The target is serine O-acetyltransferase from Bacteroides, and the sequence shown may be only one domain of it.

Target sequence: MSEKRKWDGGRFHITKLIRRIKWLERHHIKFVPDLMRVWMRIYHNCEIPICDSIDESVWYNHNGFGIVITPLAIIGKNVDIQHSVTIGVKYGIAKGPVIEDNVVIGARAMIIGPVNIGHDSIIGAGCVVVKDVPPFSIVVGNPARIIKNVKPLDK

Starting binder, a minibinder of 82 residues: DDDDDFDDDDDDDGGGYPGFFFNRYALFRFVLRQVKESGLKDLKEKKKAVRETLKHFKNDGIITSEQEVSLQDRLFAYLENN

Predicted structure:
Amino acid sequence: MSEKRKWDGGRFHITKLIRRIKWLERHHIKFVPDLMRVWMRIYHNCEIPICDSIDESVWYNHNGFGIVITPLAIIGKNVDIQHSVTIGVKYGIAKGPVIEDNVVIGARAMIIGPVNIGHDSIIGAGCVVVKDVPPFSIVVGNPARIIKNVKPLDK
Amino acid sequence: DDDDDFDDDDDDDGGGYPGFFFNRYALFRFVLRQVKESGLKDLKEKKKAVRETLKHFKNDGIITSEQEVSLQDRLFAYLENN
Repeated sequence: MSEKRKWDGGRFHITKLIRRIKWLERHHIKFVPDLMRVWMRIYHNCEIPICDSIDESVWYNHNGFGIVITPLAIIGKNVDIQHSVTIGVKYGIAKGPVIEDNVVIGARAMIIGPVNIGHDSIIGAGCVVVKDVPPFSIVVGNPARIIKNVKPLDK
Repeated sequence: DDDDDFDDDDDDDGGGYPGFFFNRYALFRFVLRQVKESGLKDLKEKKKAVRETLKHFKNDGIITSEQEVSLQDRLFAYLENN
């Protein structure tokens, strides 16, 4: 179990609402999830798809403010996403980013195109990622560069 | 980026890459995962790996000296109880 978060975001936190919408839809509840999706769009200034390709353990900091994620993204378990992050496609390419488990994405980072972000990596704030990132990497800058890759002792 | 880049107060002892993110949660988890994937079993060797990893982070400007000490203490406490 990971360290507890300091703030739970309250009853209407985007992460909790997404989980609730998924639950209702799995149980074939009509209308209420549609209204919640509209409410989420109005109340939360973000665009986050509610789909199975994005693990429900993903956490959206700052109530999702400014986060825009393509429905083509594949996002694994325990990913932590800061505010104002863009996870998008590259114009003309219908394939989105794949973000593996335990990745942390800093504020205002952009991950664009058909790239793979290896597990346990950290994407620095404001970073623009357009190439694959190996596991256990720390990445900064625009364009992104790996400033640390700390693989187990075989390095 | 190496141009100092971002901000004059980022690189002093008050901060490495500030807002890099990093709540201590992200870096704590990163280092703990590295130790787990290393296959080390002895507590003394795990602590040595933590210390060296945090030293490299400090030398690369990822954390400050204060952050290094705080993270090391928390990681050691975790390893001693798990």

Every structure and every binding outcome here comes from computation; nothing was measured in a laboratory.

The starting binder is the first reference. What happens when the variant Y17L + F21Y + Y25E changes two loop residues, Y17 and F21, and one at the start of helix 1, Y25?

Result: the variant is a poorer predicted binder, so the reference stays. In the reference, binder F21 rests against the target's A125, Y25 makes only light contact with the target's E3, R5 and D80, and Y17 has no lasting contact. The variant gives no reliable placement, so its new contacts cannot be read. F21Y puts a polar hydroxyl on a side chain that had a nonpolar neighbor, which may contribute, but the three substitutions cannot be separated.

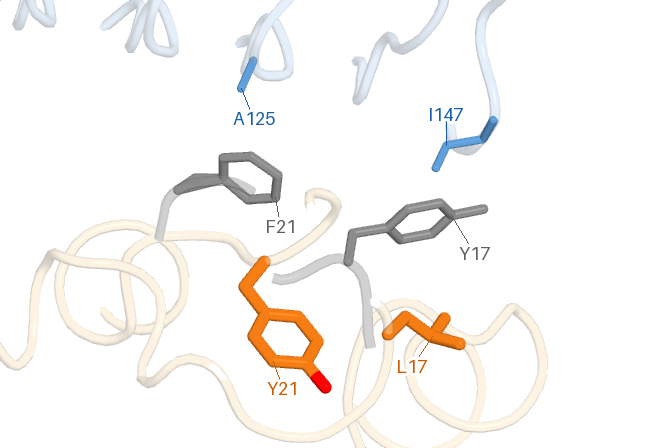
Close-up of F21Y and Y17L laid onto the earlier design's pose, with old side chains in gray, new ones in orange, and the target's A125 and I147 in blue. The close-ups each come from a single predicted structure, whose polar contacts are dashed; a bond that most other predictions lack is treated as absent in the text.

With the starting binder still the reference, what does F21I + R29T do, changing the same loop phenylalanine and an arginine on helix 1?

Result: a predicted loss, and neither substitution is kept. R29's side chain hydrogen-bonds to the backbone of the target's N78 and N102, while F21 again sits on A125. Threonine is shorter and uncharged, so it probably cannot replace those hydrogen bonds. The model finds no dependable pose for this variant either, and the share owed to F21I stays unknown.

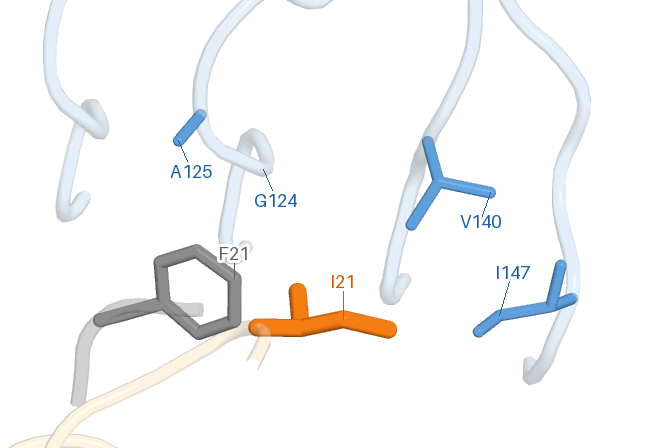
Close-up of F21I laid onto the earlier design's pose, with the target's G124, A125, V140 and I147.

Next, F22I + F30M + I62V exchanges three nonpolar residues for other nonpolar ones: F22 and I62 in loops, F30 on helix 1. Does the fit improve?

Result: the modelled interaction gets stronger, and all three substitutions carry forward into the new reference. F22 touched the target's I122; I22 touches I122 and I138. F30 lay against I122, F136, I138 and V150; M30 gives up V150 but meets D120 and N149. Residue 62 moves from I147 to I138. The binder also shifts, bringing L27 onto I122 and giving Q34 a hydrogen bond to N149. Smaller or more flexible nonpolar side chains may suit this surface better, though the gain belongs to the set.

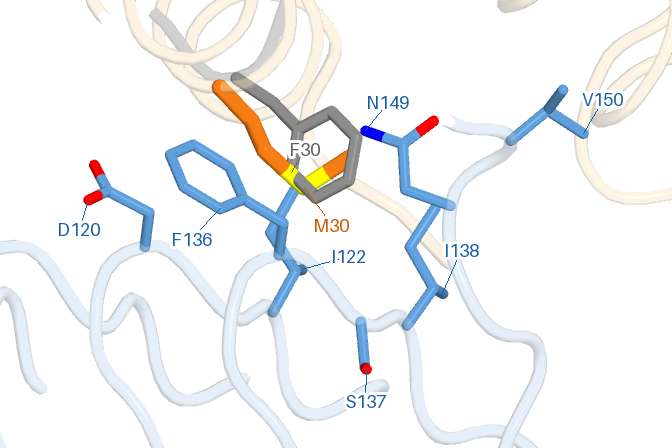
Close-up of F30M with the target's D120, I122, F136, S137, I138, N149 and V150.

Against this new reference, what follows from D13L + V62N + R74A, which alters two loop positions and one on helix 3?

Result: the variant is predicted to bind less well, and the reference holds. V62 contacts the target's I138. N62 instead lies by G124 and A125, with a side-chain hydrogen bond to the backbone of A125, in a clearly different overall pose. A polar side chain is probably a poor replacement where valine met an isoleucine. D13 and R74 had only slight contacts, which disappear, so their part in the loss is uncertain.

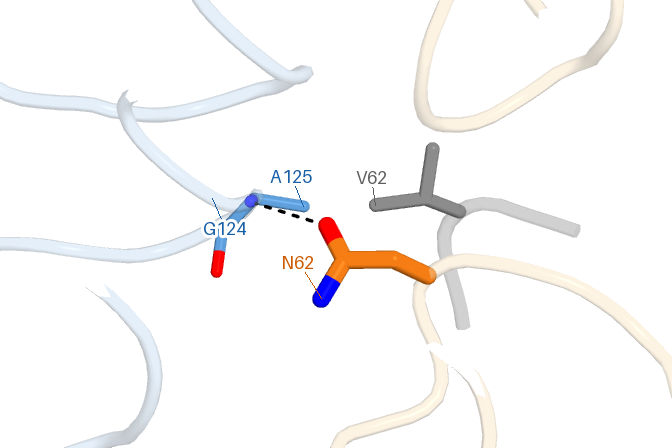
Close-up of V62N, the old binder laid onto the new pose, with the target's G124 and A125.

Can two neighboring aromatic residues on helix 2 be changed together, as in H56Y + F57T?

Result: a predicted loss; the reference is unchanged. H56's side chain hydrogen-bonds to the backbone of the target's K148 and the residue touches V150, while F57 covers I138 and N149. Threonine is much smaller and partly polar, so it likely cannot provide the same nonpolar cover. The variant's placement is too uncertain to show what either new residue does.

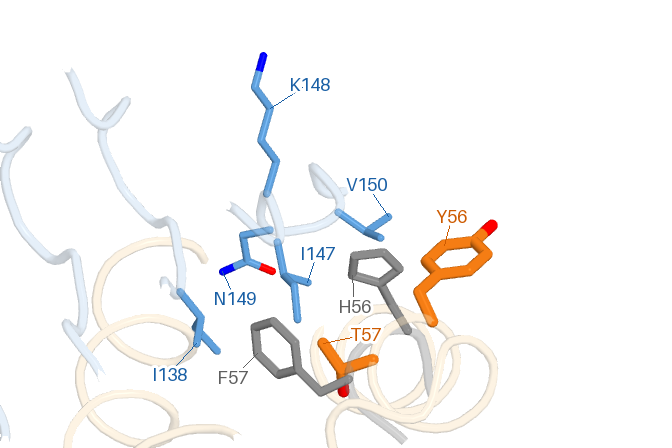
Close-up of H56Y and F57T laid onto the earlier design's pose, with the target's I138, I147, K148, N149 and V150.

What if M30Y + R33D + R74N changes two helix 1 residues and one on helix 3?

Result: the modelled interaction gets much weaker, and nothing is kept. R33 forms a salt bridge with the target's D120. R33D reverses the charge, placing an acid where the target already has one, so repulsion is a likely contributor. M30 also had broad contacts, with D120, I122, F136, I138 and N149, and R74 had almost none. With no trustworthy pose, the damage cannot be divided among them.

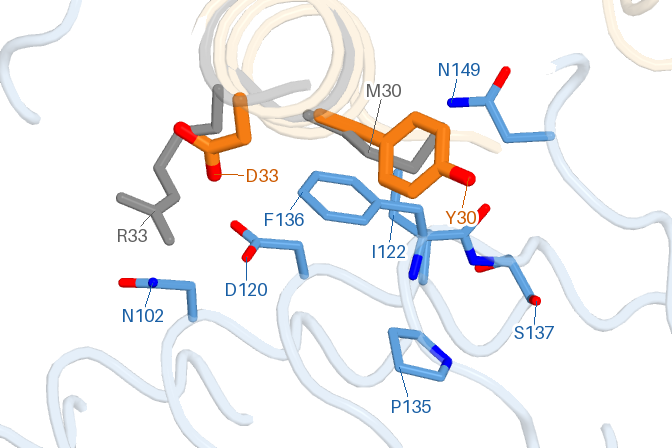
Close-up of M30Y and R33D laid onto the earlier design's pose, with the target's N102, D120, I122, P135, F136, S137 and N149.

Consider S38E + A49F + T53S, with S38 on helix 1 and the other two on helix 2. Does the reference benefit?

Result: yes, by a large predicted gain, and all three substitutions join the reference. S38 had no lasting contact; E38 forms a salt bridge with the target's K151 and touches P152. A49 met only P152, whereas F49 spreads over V150, K151 and P152. S53 hydrogen-bonds to N149, which T53 only grazed. Opposite charge and a larger nonpolar surface plausibly help. The pose shifts too: F21 gains a backbone-to-backbone hydrogen bond with A125, L40 reaches P152, and M30 loses I138.

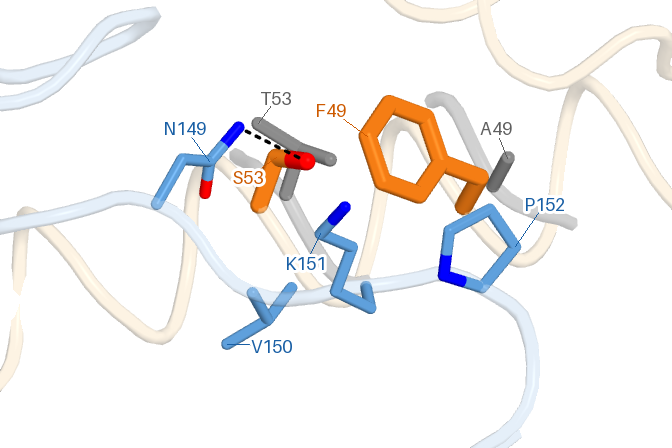
Close-up of A49F and T53S with the target's N149, V150, K151 and P152.

In this reference, what do the loop substitutions F6Y + D8N + V62F do?

Result: the variant is a far poorer predicted binder and is dropped. V62 contacts the target's I138, V140 and I147; the larger F62 keeps the first two but loses I147. Y6 gains contact with E3, and residue 8 touches nothing steadily before or after. Elsewhere the F21–A125 hydrogen bond goes, and I22 and L27 both leave I138. The added bulk at 62 may disturb the fit, but the other changes came with it.

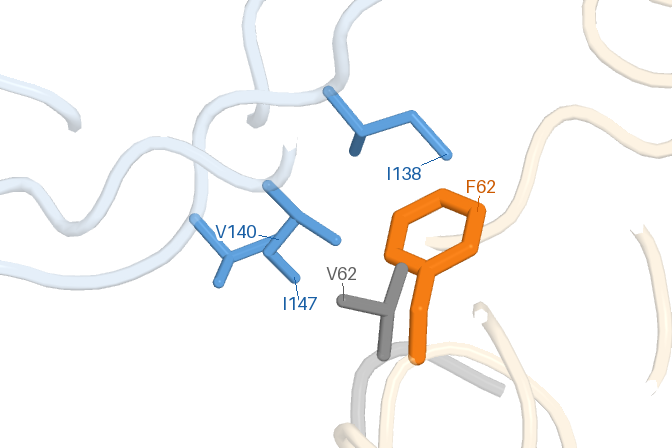
Close-up of V62F with the target's I138, V140 and I147.

Now take K48E + F57W + V62A: two positions on helix 2 and the loop valine. Is there room to adjust them?

Result: a large predicted loss, so the reference remains. W57 keeps F57's contacts with the target's I138, I147 and N149, and K48 has no steady partner before or after its charge change. A62, however, only skims the three residues V62 covered, consistent with too small a side chain. The F21–A125 hydrogen bond and the one from Q34 to the backbone of V150 also vanish. Retained contacts at 57 do not prove F57W harmless.

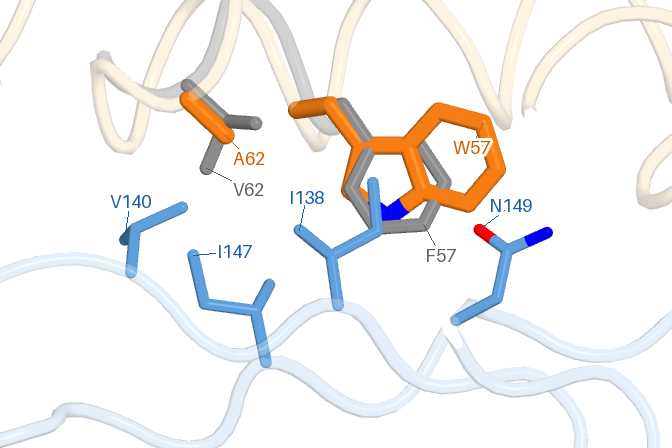
Close-up of F57W and V62A with the target's I138, V140, I147 and N149.

How does the reference respond to I22L + F57I + R74Q, in a loop, helix 2 and helix 3 respectively?

Result: the predicted binding falls sharply, and the substitutions are discarded. I22 touches the target's I122 and I138, but L22 has no lasting contact, although leucine and isoleucine differ only in shape. I57 keeps I138 but loses I147 and N149, probably because it offers less surface than phenylalanine. Q74 makes only a slight contact with M1. L27 also leaves I138, and L40 leaves P152.

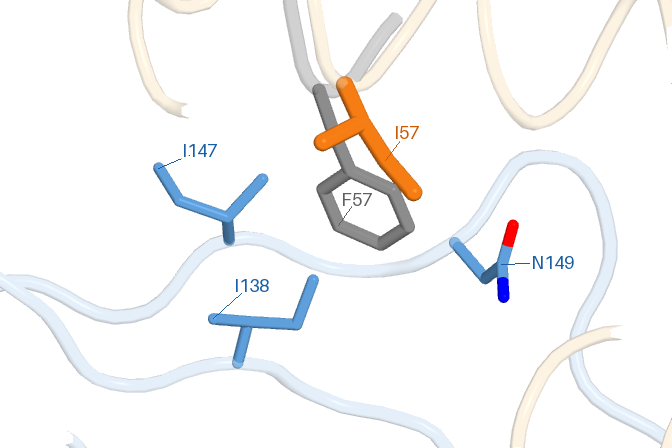
Close-up of F57I with the target's I138, I147 and N149.

What does D8G + E38R + F49Y do, spanning a loop, helix 1 and helix 2?

Result: the modelled interaction is far weaker, and the reference stands. E38R swaps a salt bridge with the target's K151 for two positive charges side by side, a plausible cause of trouble. Y49 keeps F49's contacts with V150, K151 and P152 and even adds hydrogen bonds to N149 and to the backbone of V150, so extra hydrogen bonds do not guarantee a better prediction. Residue 8 has no steady contact either way. The F21–A125 and Q34–V150 hydrogen bonds are lost.

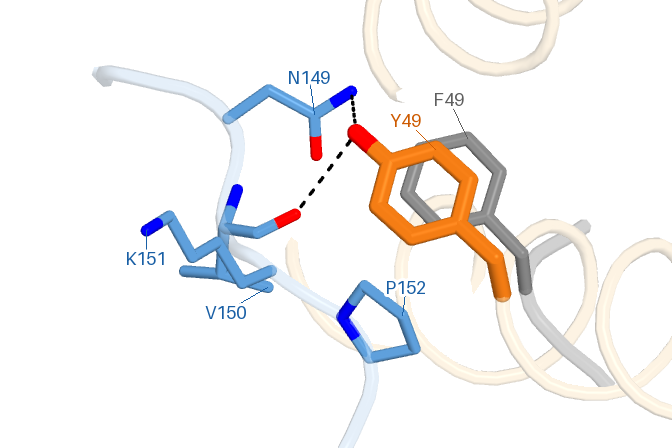
Close-up of F49Y with the target's N149, V150, K151 and P152.

What about A26F + K48E + F57Y, which enlarges a helix 1 alanine and changes two helix 2 residues?

Result: this is a much poorer predicted binder, and none of it is kept. A26 touches the target's V104 and I122; F26 keeps V104, gains D80 and loses I122. L27 loses both I122 and I138, and the F21–A125 hydrogen bond goes. A bulky ring at 26 may crowd its surroundings. Y57 retains every contact of F57, and E48 touches nothing steadily, so the contacts do not show what either contributes.

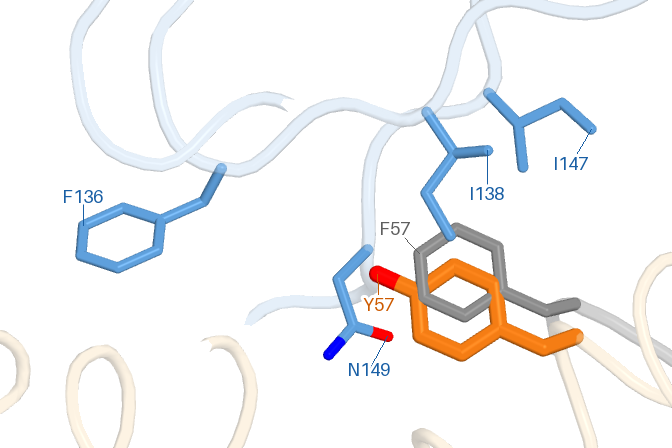
Close-up of F57Y with the target's F136, I138, I147 and N149.

Suppose the reference takes L40F + F49Q + R74E, at a loop, helix 2 and helix 3. Which way does the prediction move?

Result: down, by a large margin, leaving the reference in place. F49 covers the target's V150, K151 and P152. Q49 loses all three and gains one side-chain hydrogen bond to the backbone of L153, probably a poor trade of nonpolar surface for polarity. F40 still meets P152, and residue 74 has no lasting contact in either design. The F21–A125 hydrogen bond is missing again.

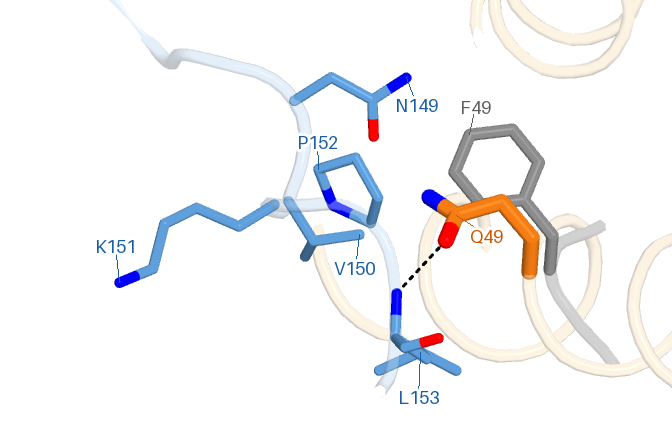
Close-up of F49Q with the target's N149, V150, K151, P152 and L153.

What if R33L + D60E removes a charge on helix 1 and lengthens an acid on helix 2?

Result: a large predicted loss, and neither substitution is carried forward. L33 still touches the target's D120 but cannot form R33's salt bridge with it, and contact with N102 is gone. E60 looks favorable in isolation: it adds a salt bridge with R145 while keeping its backbone hydrogen bond to R145 and its contact with I147. Losing the charge pair at D120 may therefore outweigh it, though this pair alone cannot settle that.

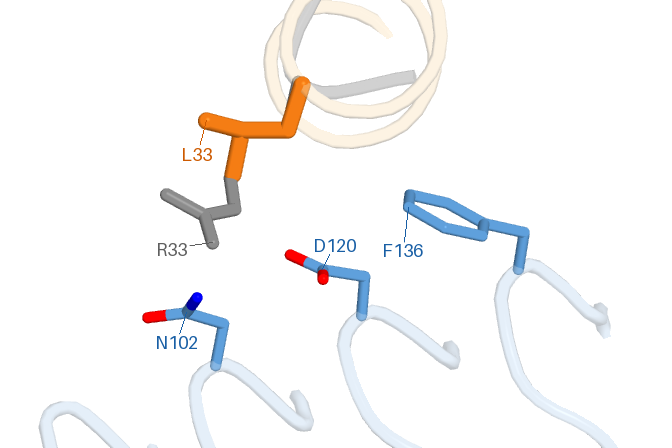
Close-up of R33L with the target's N102, D120 and F136.

Does D5N + R33E, one loop change and one on helix 1, fare differently?

Result: it is a far poorer predicted binder, and the reference is retained. R33E turns the partner of the target's D120 into a second acid, so repulsion likely replaces attraction. D5 only lightly touched K4. The model offers no secure pose, so the new contacts stay unknown.

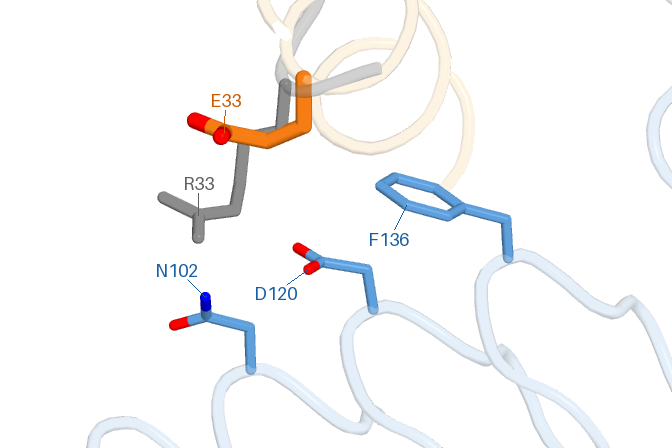
Close-up of R33E with the target's N102, D120 and F136.

Consider E52R + D60E, both on helix 2. What becomes of the reference?

Result: a predicted gain, and both substitutions carry forward. E52 merely grazed the target's V150; the longer R52 contacts V150 and L153, and its side chain hydrogen-bonds to the backbone of K151. E60 again adds the salt bridge with R145. Since D60E also appeared beside R33L in a much weaker variant, it is not enough by itself to rescue a design, and the gain here belongs to the pair. I22 now reaches V140 and M30 regains I138, while L27 loses I138 and V62 loses I147.

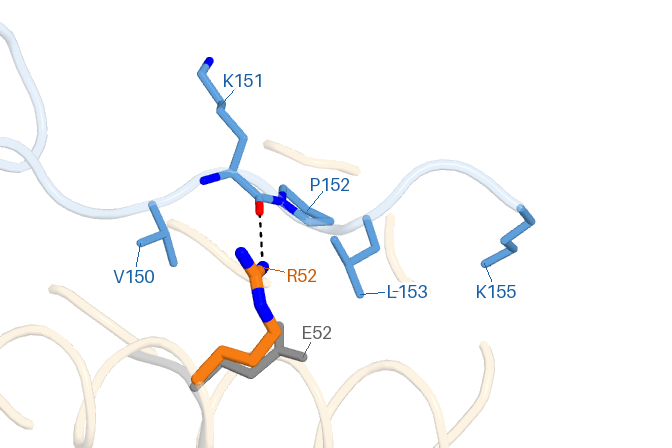
Close-up of E52R with the target's V150, K151, P152, L153 and K155.

Finally for helix 2, what does E45A + N59D do, removing one acid and adding another?

Result: the predicted binding is essentially unchanged, so the reference stays as it was. Neither position has a steady target contact before or after, which fits the flat outcome, although the pose shifts somewhat.

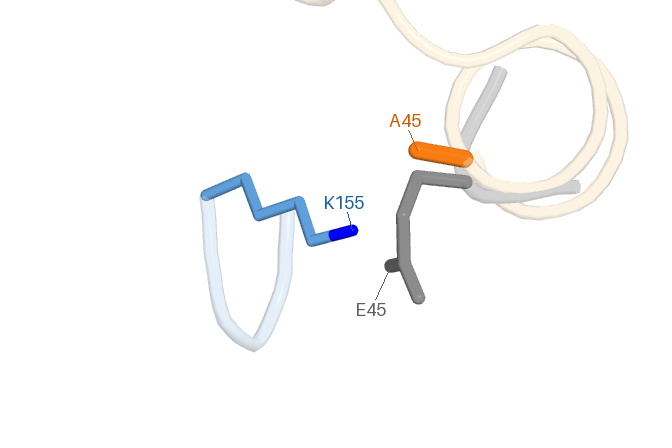
Close-up of E45A with the target's K155.

The best design overall is therefore the reference set by E52R + D60E. It carries F22I, F30M, S38E, A49F, E52R, T53S, D60E and I62V, and is a far better predicted binder than the start.

Final binder: DDDDDFDDDDDDDGGGYPGFFINRYALFRMVLRQVKEEGLKDLKEKKKFVRRSLKHFKNEGVITSEQEVSLQDRLFAYLENN

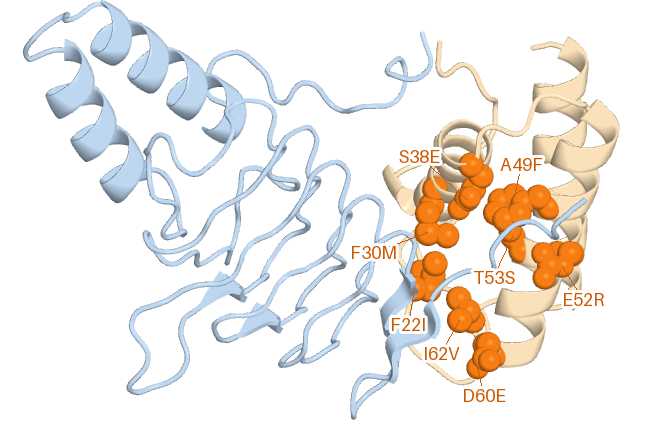
The whole final complex, target in pale blue and binder in pale orange, with the side chains that differ from the start as orange spheres.

Taken together, the predictions favor a binder that sets nonpolar side chains against the target's I122, F136, I138 and V140, and matched charges around them. I22, M30, F57 and V62 carry much of the nonpolar contact. At 62, valine is favored over asparagine, alanine and phenylalanine, which suggests a nonpolar side chain of middling size. At 57, every variant with threonine, tryptophan, isoleucine or tyrosine loses, so phenylalanine is the safest choice, though other substitutions always came along. A small residue at 26 also seems prudent.

Charge needs the right sign. R33 should stay positive opposite D120: aspartate, leucine and glutamate there all appear in much weaker variants. E38 suits K151, and E60 suits R145. Near V150 and P152, position 49 favors phenylalanine over alanine, tyrosine or glutamine, with R52 extending the contact toward L153. S53 and Q34 add hydrogen bonds to N149.

What to avoid is an acid facing D120, a base at 38 facing K151, polar replacements at 49 or 62, and changes at F21, whose two variants both lose. Because substitutions were nearly always tested in groups, these are preferences of the model rather than proven rules for single residues.